# A nanobody against a small DNA-binding protein

The starting design is a nanobody that lays its CDR3 along a loop of its target, a DNA-binding protein, while CDR1, CDR2 and part of the framework rest against neighbouring helices. Every structure and outcome here is a computed prediction, and none is a laboratory measurement.

Target sequence: MSENAQFDFKKAWLALTPDERERFAVEAGTTAHYIQTHLTGKRKMPGKRVMDGLYKASRARKWVRTKPELVTFFYS

Starting nanobody: QVQLVETGGGLVQPGGSLRLSCTASGFTLGDGWNNWVRQAPGKGLEWLSSISSDDDEKLYADSVKGRFTISRDNAKNTLYLQMNSLQPDDTAVYFCAKSDEEDDDSATIYWGQGTQVTVSS

Numbering runs sequentially along each chain, without an antibody scheme. The binder's CDR3 follows the target loop from Lys44 to Gly47, reaching Tyr34 and the helix that begins at Lys48. On a second patch, the binder's Asn35, Trp47, Glu57, Leu59 and Ser99 meet the target helix running from Lys67 to Tyr75.

## CDR3 along the target loop

Round 1 makes D104W in CDR3, where the aspartate forms a salt bridge with target Lys44 and its backbone hydrogen-bonds to target Tyr34. The variant is predicted to lose much of its affinity. It has no reliable placement, plausibly because a bulky neutral ring cannot replace the charge pair.

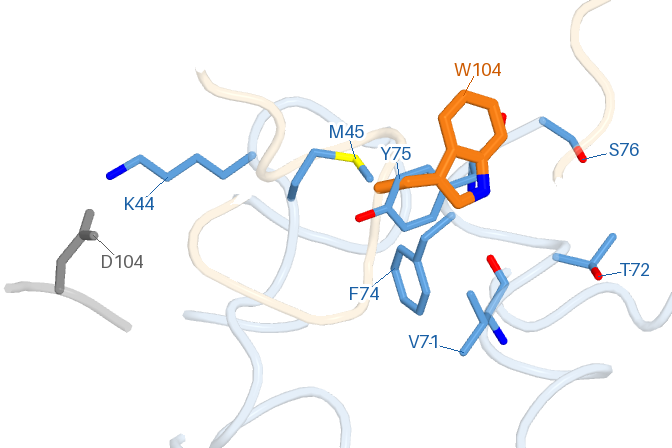
D104W laid onto the earlier pose near target Lys44, Met45 and Tyr75, with the old side chain gray, the new one orange and target residues blue. Each close-up shows one of several predicted models, with close polar atoms joined by dashes; a bond that most other predictions lack is treated as absent in the text.

Round 2 tries E101L, replacing a CDR3 glutamate that lies against target Gly47 and hydrogen-bonds to the Lys48 backbone. Computed affinity falls far below that of the starting design, and the binding mode becomes uncertain. A carboxylate suits the exposed amides at the start of a helix, so leucine probably leaves them without a partner.

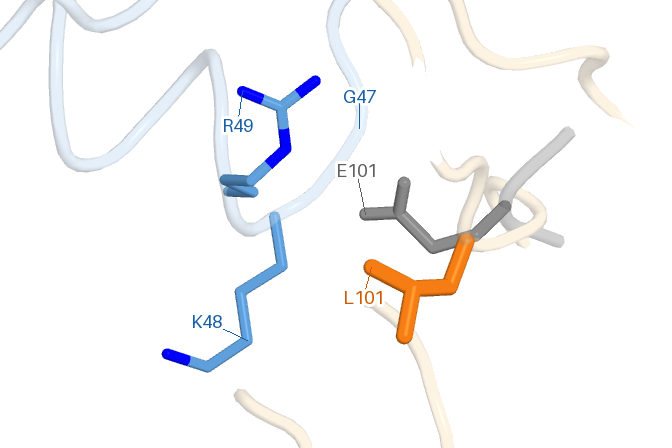
E101L beside target Gly47, Lys48 and Arg49.

Round 3 is A107V, at a CDR3 alanine that touches target Met45 and pairs with it backbone to backbone. With this substitution, the starting design is expected to be outperformed, and A107V is carried forward. Valine contacts target Met45 and Pro46, and binder Trp33 gains target Gly47, Met51 and Tyr75. The added packing seems to outweigh the backbone hydrogen bonds lost at binder positions 104, 105 and 107.

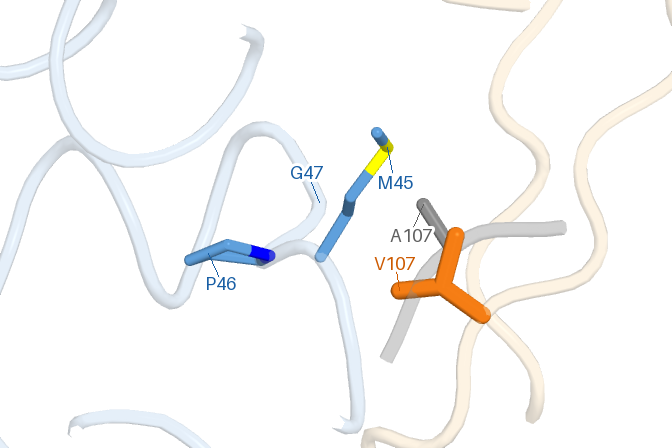
A107V with target Met45, Pro46 and Gly47.

Round 4 adds D105G, removing a CDR3 side chain that pairs with target Arg49 and leans on Val50. The variant probably binds far worse, by prediction, and finds no convincing pose. With Val107 present and those backbone bonds gone, the loop may depend on the salt bridge.

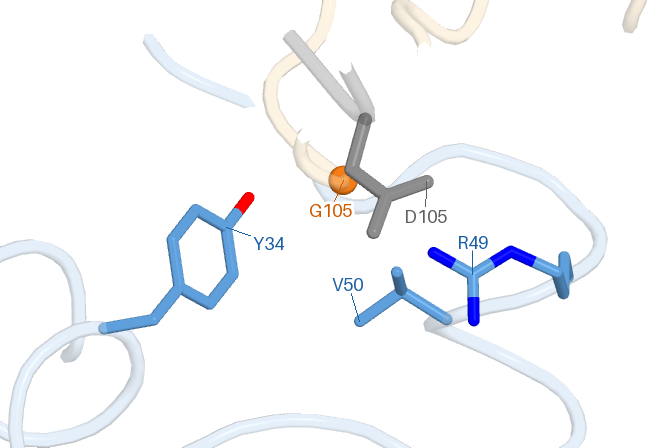
D105G among target Tyr34, Arg49 and Val50.

## Around the target's Lys48 and Tyr75

Round 5 tests S52N in CDR2, where serine sits against target Lys48. According to the model, this likely weakens binding severely. No dependable contacts emerge, though the larger amide may be hard to fit beside the lysine in this design.

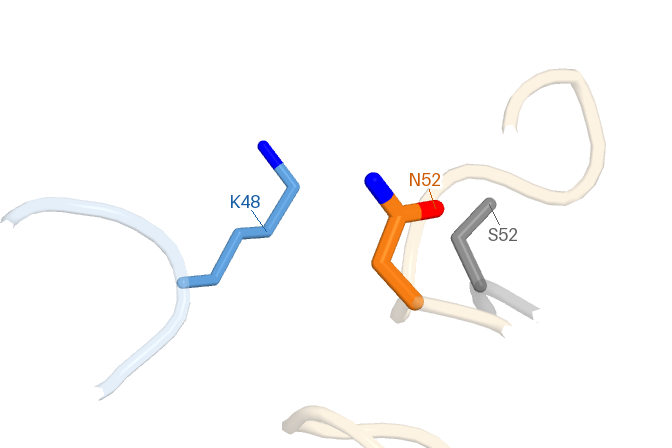
S52N next to target Lys48.

Round 6 combines N35Q+L59I. In CDR1, Asn35 touches target Tyr75, and in CDR2, Leu59 covers target Lys67 and Pro68. The variant suffers a large loss of predicted affinity and cannot be placed with confidence. Either the longer amide or the shifted branch point could spoil the fit against this helix.

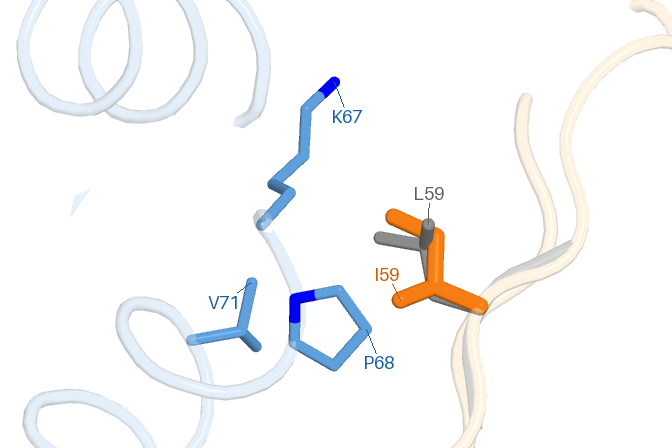
L59I laid onto the earlier pose, with target Lys67, Pro68 and Val71.

Round 7 makes S99Q at the base of CDR3, where serine hydrogen-bonds to target Tyr75. In silico, affinity declines steeply relative to the best design so far. The pose is unresolved, but glutamine is probably too long to reproduce that short polar link.

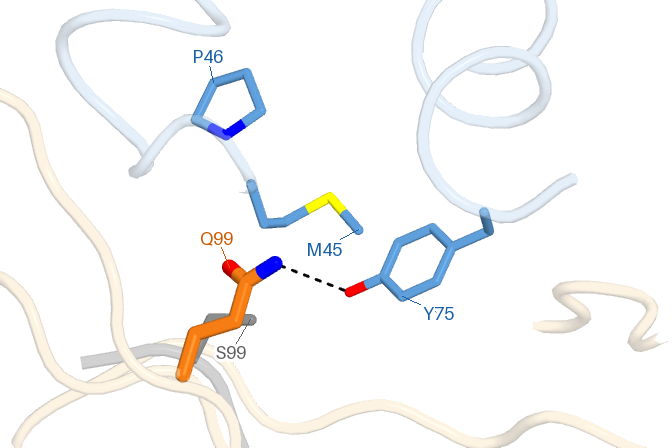
S99Q with target Met45, Pro46 and Tyr75.

## CDR3 and its CDR1 and CDR2 neighbours

Round 8 pairs D105Q+V107K, changing the aspartate that meets target Arg49 and Val50 and the valine on target Met45 and Pro46. If both go in, the best design so far is expected to remain much the better binder. No clear binding mode survives. Neutralizing a salt bridge and putting a charge on a nonpolar patch could each contribute.

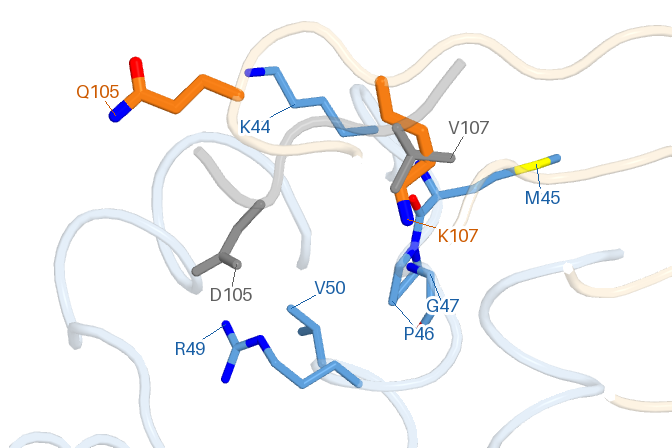
D105Q+V107K laid onto the earlier pose, near target Met45, Pro46, Arg49 and Val50.

Round 9 tries S52N+V107A, altering the serine beside target Lys48 and the valine against target Met45 and Pro46. As modelled, the variant probably binds far worse, with no settled position. It amounts to the starting design plus S52N, so restoring alanine does not rescue the asparagine.

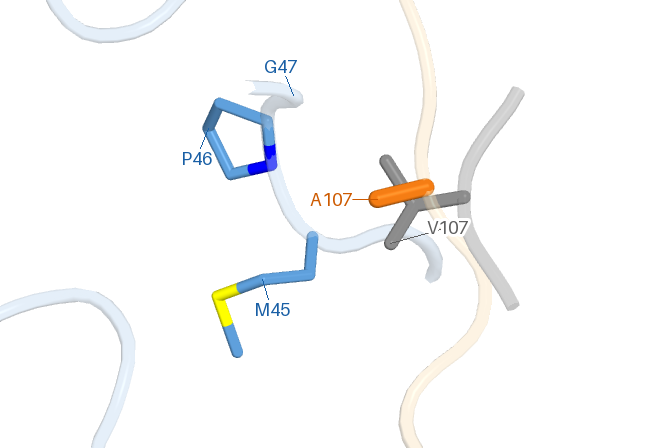
V107A beside target Met45, Pro46 and Gly47.

Round 10 introduces D105Y at the aspartate facing target Arg49 and Val50. The model suggests that binding is greatly diminished, and it offers no trustworthy pose. Tyrosine gives up the charge and may also crowd this turn of CDR3.

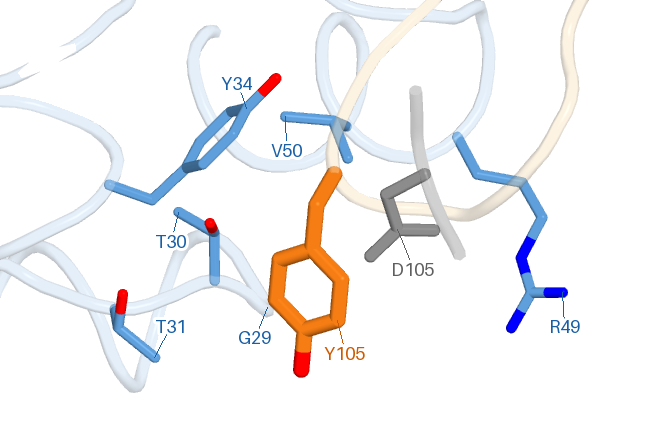
D105Y near target Thr30, Tyr34, Arg49 and Val50.

Round 11 is E101Y+V107R. Binder Glu101 now touches target Gly47 and Arg49 and hydrogen-bonds to the backbone from Lys48 to Val50, while binder Val107 rests on target Met45 and Pro46. The variant loses predicted affinity heavily, leaving its contacts undefined. Uncapping the helix is a plausible cause, as with E101L, but the arginine may share the blame.

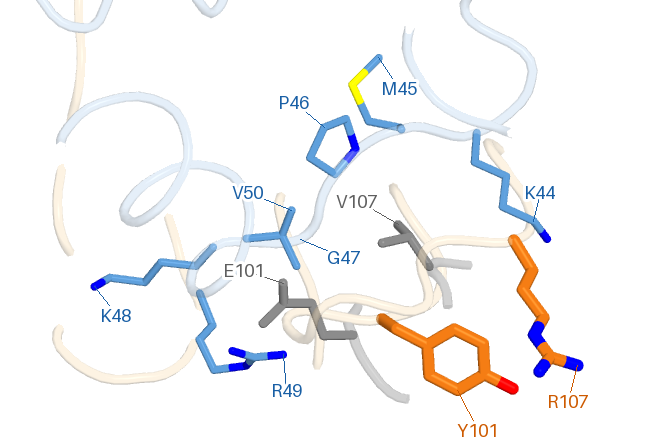
E101Y+V107R along the target from Lys44 to Val50.

Round 12 makes S99T, adding a methyl group to the serine that bonds to target Tyr75. Computed affinity drops far below that of the best design so far, and no firm placement results. Since threonine keeps a hydroxyl, the likely problem is space, which would also fit S99Q.

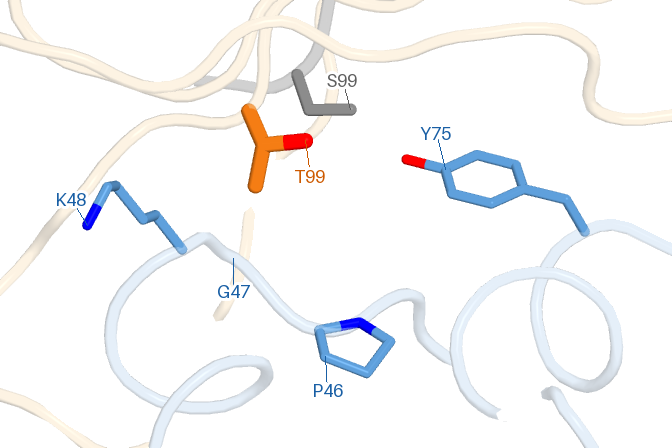
S99T with target Pro46, Gly47, Lys48 and Tyr75.

Round 13 combines N35H+S52L, at residues touching target Tyr75 and Lys48 respectively. Should these go ahead, the best design so far is predicted to stay ahead by a wide margin. The variant docks unreliably. Both side chains grow, so crowding is possible, although neither can be singled out.

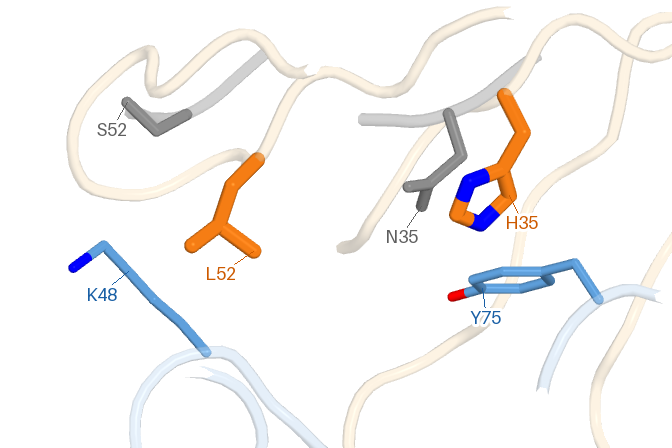
N35H+S52L with target Lys48 and Tyr75.

Round 14 tries D105G+V107A, trimming the aspartate on target Arg49 and Val50 and the valine on target Met45 and Pro46. The variant probably binds better, as computed, and becomes the best design so far. Gly105 pairs backbone to backbone with target Gly47, Ala107 does so with target Met45, and the binder's Asp104 backbone regains target Tyr34.

The design now differs from the start only by D105G, the substitution that fared so poorly alongside Val107. A reasonable reading is that glycine helps the loop lie close to the target, provided alanine at 107 lets the main chains pair.

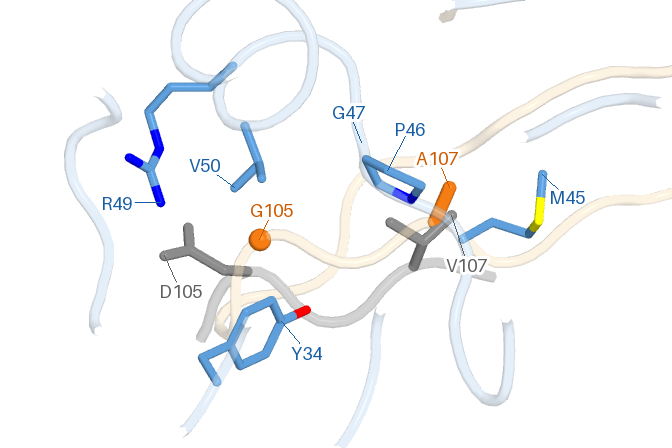
D105G+V107A with target Tyr34, Met45, Gly47 and Arg49.

Round 15 applies S52N+S106G to this design. Binder Ser52 touches target Lys48, while Ser106 in CDR3 lies on target Lys44 and bonds through its backbone to target Tyr34. From what the model says, the pair likely weakens binding. Gly106 keeps the hydrogen bond but loses the Lys44 contact, and Asn52 only grazes Lys48. Binder Glu57 loses a salt bridge to target Lys48, and Asp104 its bond to target Tyr34, apparently outweighing new contacts from binder Asn35 and Glu101.

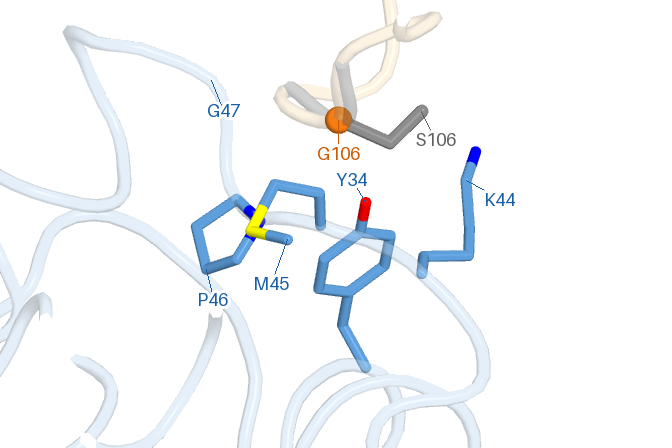
S106G near target Tyr34, Lys44 and Met45.

Round 16 makes G30S+S106F. Gly30 in CDR1 has no lasting contact, whereas Ser106 meets target Tyr34 and Lys44. The variant is predicted to lose a great deal of affinity. Ser30 stays unengaged, and Phe106 contacts target Tyr34, His38 and Lys44, but its backbone bond disappears, as do binder Asp104's hydrogen bond and salt bridge. The ring probably disrupts this polar network, though its effect is not isolated.

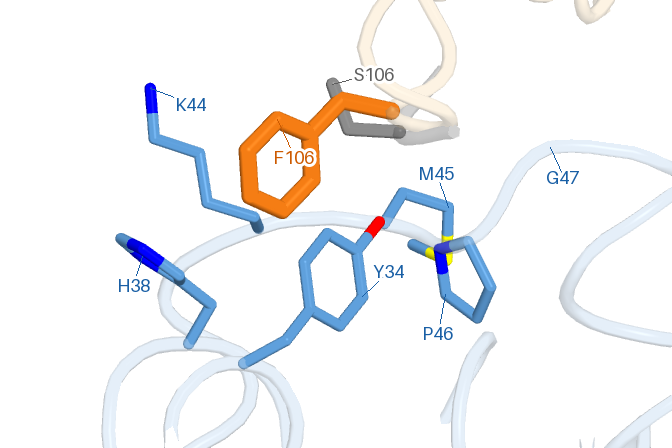
S106F among target Tyr34, His38 and Lys44.

Round 17 tests S106G alone, at the same serine on target Tyr34 and Lys44. Modelled affinity declines relative to the best design so far. The contacts shift much as in round 15, with an added salt bridge from binder Glu102 to target Lys44. Glycine thus seems sufficient to explain that earlier decline, perhaps because consecutive glycines leave the loop too flexible. S52N may matter less here than it did with Asp105 present.

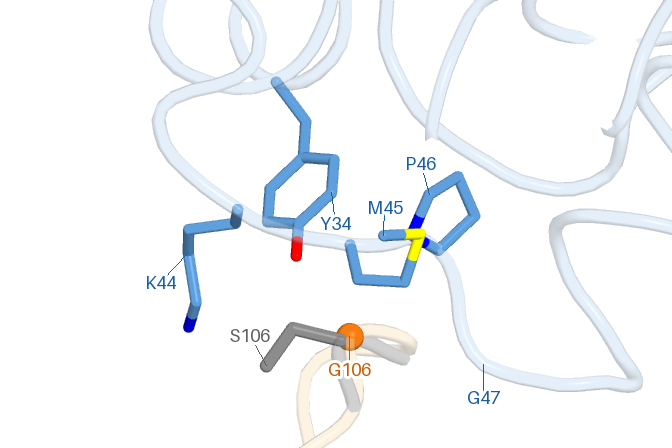
S106G with target Tyr34 and the loop from Lys44 to Gly47.

Round 18 pairs N35Y+G105Q, replacing the asparagine against target Tyr75 and the glycine bonded to the target's Gly47 backbone. With both in place, the best design so far is expected to be by far the stronger binder. No credible pose is found, and added bulk at either site could be responsible.

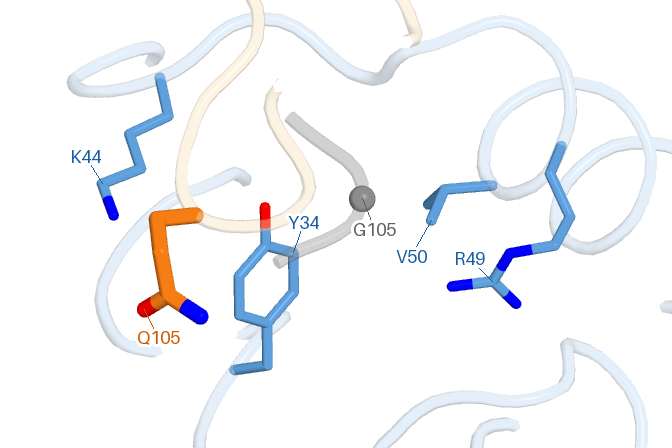
G105Q laid onto the earlier pose, near target Tyr34, Lys44, Arg49 and Val50.

## The CDR2 turn

Round 19 makes D54E, lengthening a CDR2 aspartate that has no consistent contact with the target. By prediction, the variant probably binds better, and it is kept. Glu54 also stays clear of the target, but binder Asp55 gains a salt bridge to target Lys48, and binder Glu101 settles against target Arg49. The benefit may come from a shift in the loop, since the residue's own contacts do not explain it.

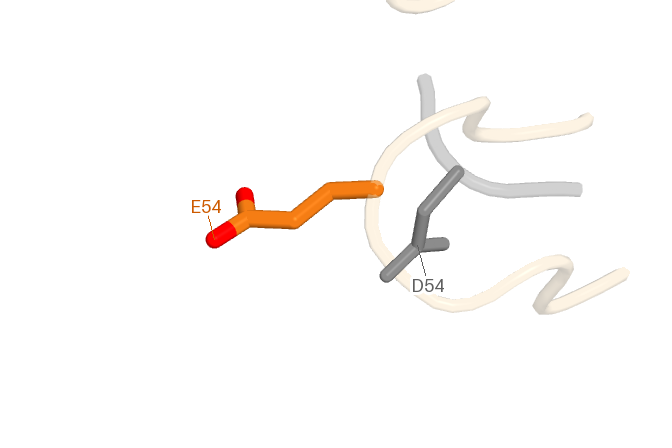
D54E, with no target residue near enough to be drawn.

## What the target wants from a binder

The best design overall carries D54E+D105G. It is predicted to bind far better than the start, with a confidently modelled interface.

Final nanobody: QVQLVETGGGLVQPGGSLRLSCTASGFTLGDGWNNWVRQAPGKGLEWLSSISSEDDEKLYADSVKGRFTISRDNAKNTLYLQMNSLQPDDTAVYFCAKSDEEDDGSATIYWGQGTQVTVSS

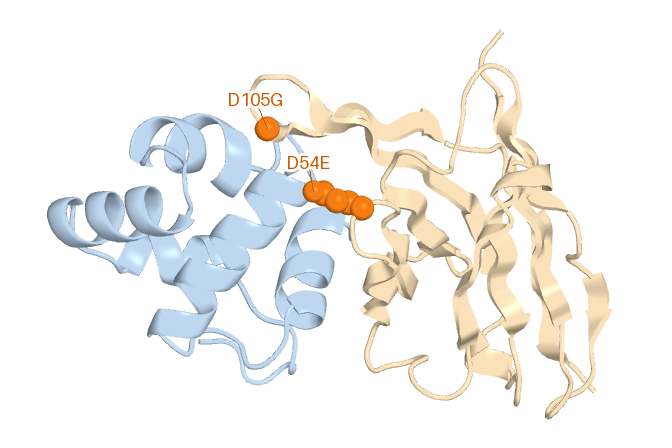
The final complex, with the target pale blue, the binder pale orange and the side chains that differ from the start as orange spheres.

The predictions favor a CDR3 that meets the target through its backbone. Gly105 and Ala107 work together to pair with target Gly47 and Met45, while Asp104 and Ser106 hold target Tyr34 and Lys44. Acidic binder residues suit the basic surface nearby: Glu101 at the start of the helix bearing target Arg49, Asp55 at target Lys48, and Glu57 between target Lys48 and Lys67. Glutamate is preferred to aspartate at binder position 54, apparently for indirect reasons.

Nonpolar packing comes from the binder's Trp33, Trp47 and Ile109 around target Tyr75, and from Leu59 on target Lys67 and Pro68, although none was varied alone. Beside them the predictions favor small polar side chains, clearly so at binder Ser99, depending on the background at Ser52, and tentatively at Asn35, which changed only in pairs.

They disfavor removing the acids at binder positions 101 and 104, enlarging 99, putting bulk at 105 or replacing Ser106, and variants with a positive charge at 107 also fare poorly. Positions 105 and 107 are best chosen together, because valine at 107 and glycine at 105 each improve predicted binding alone but sharply reduce it in combination.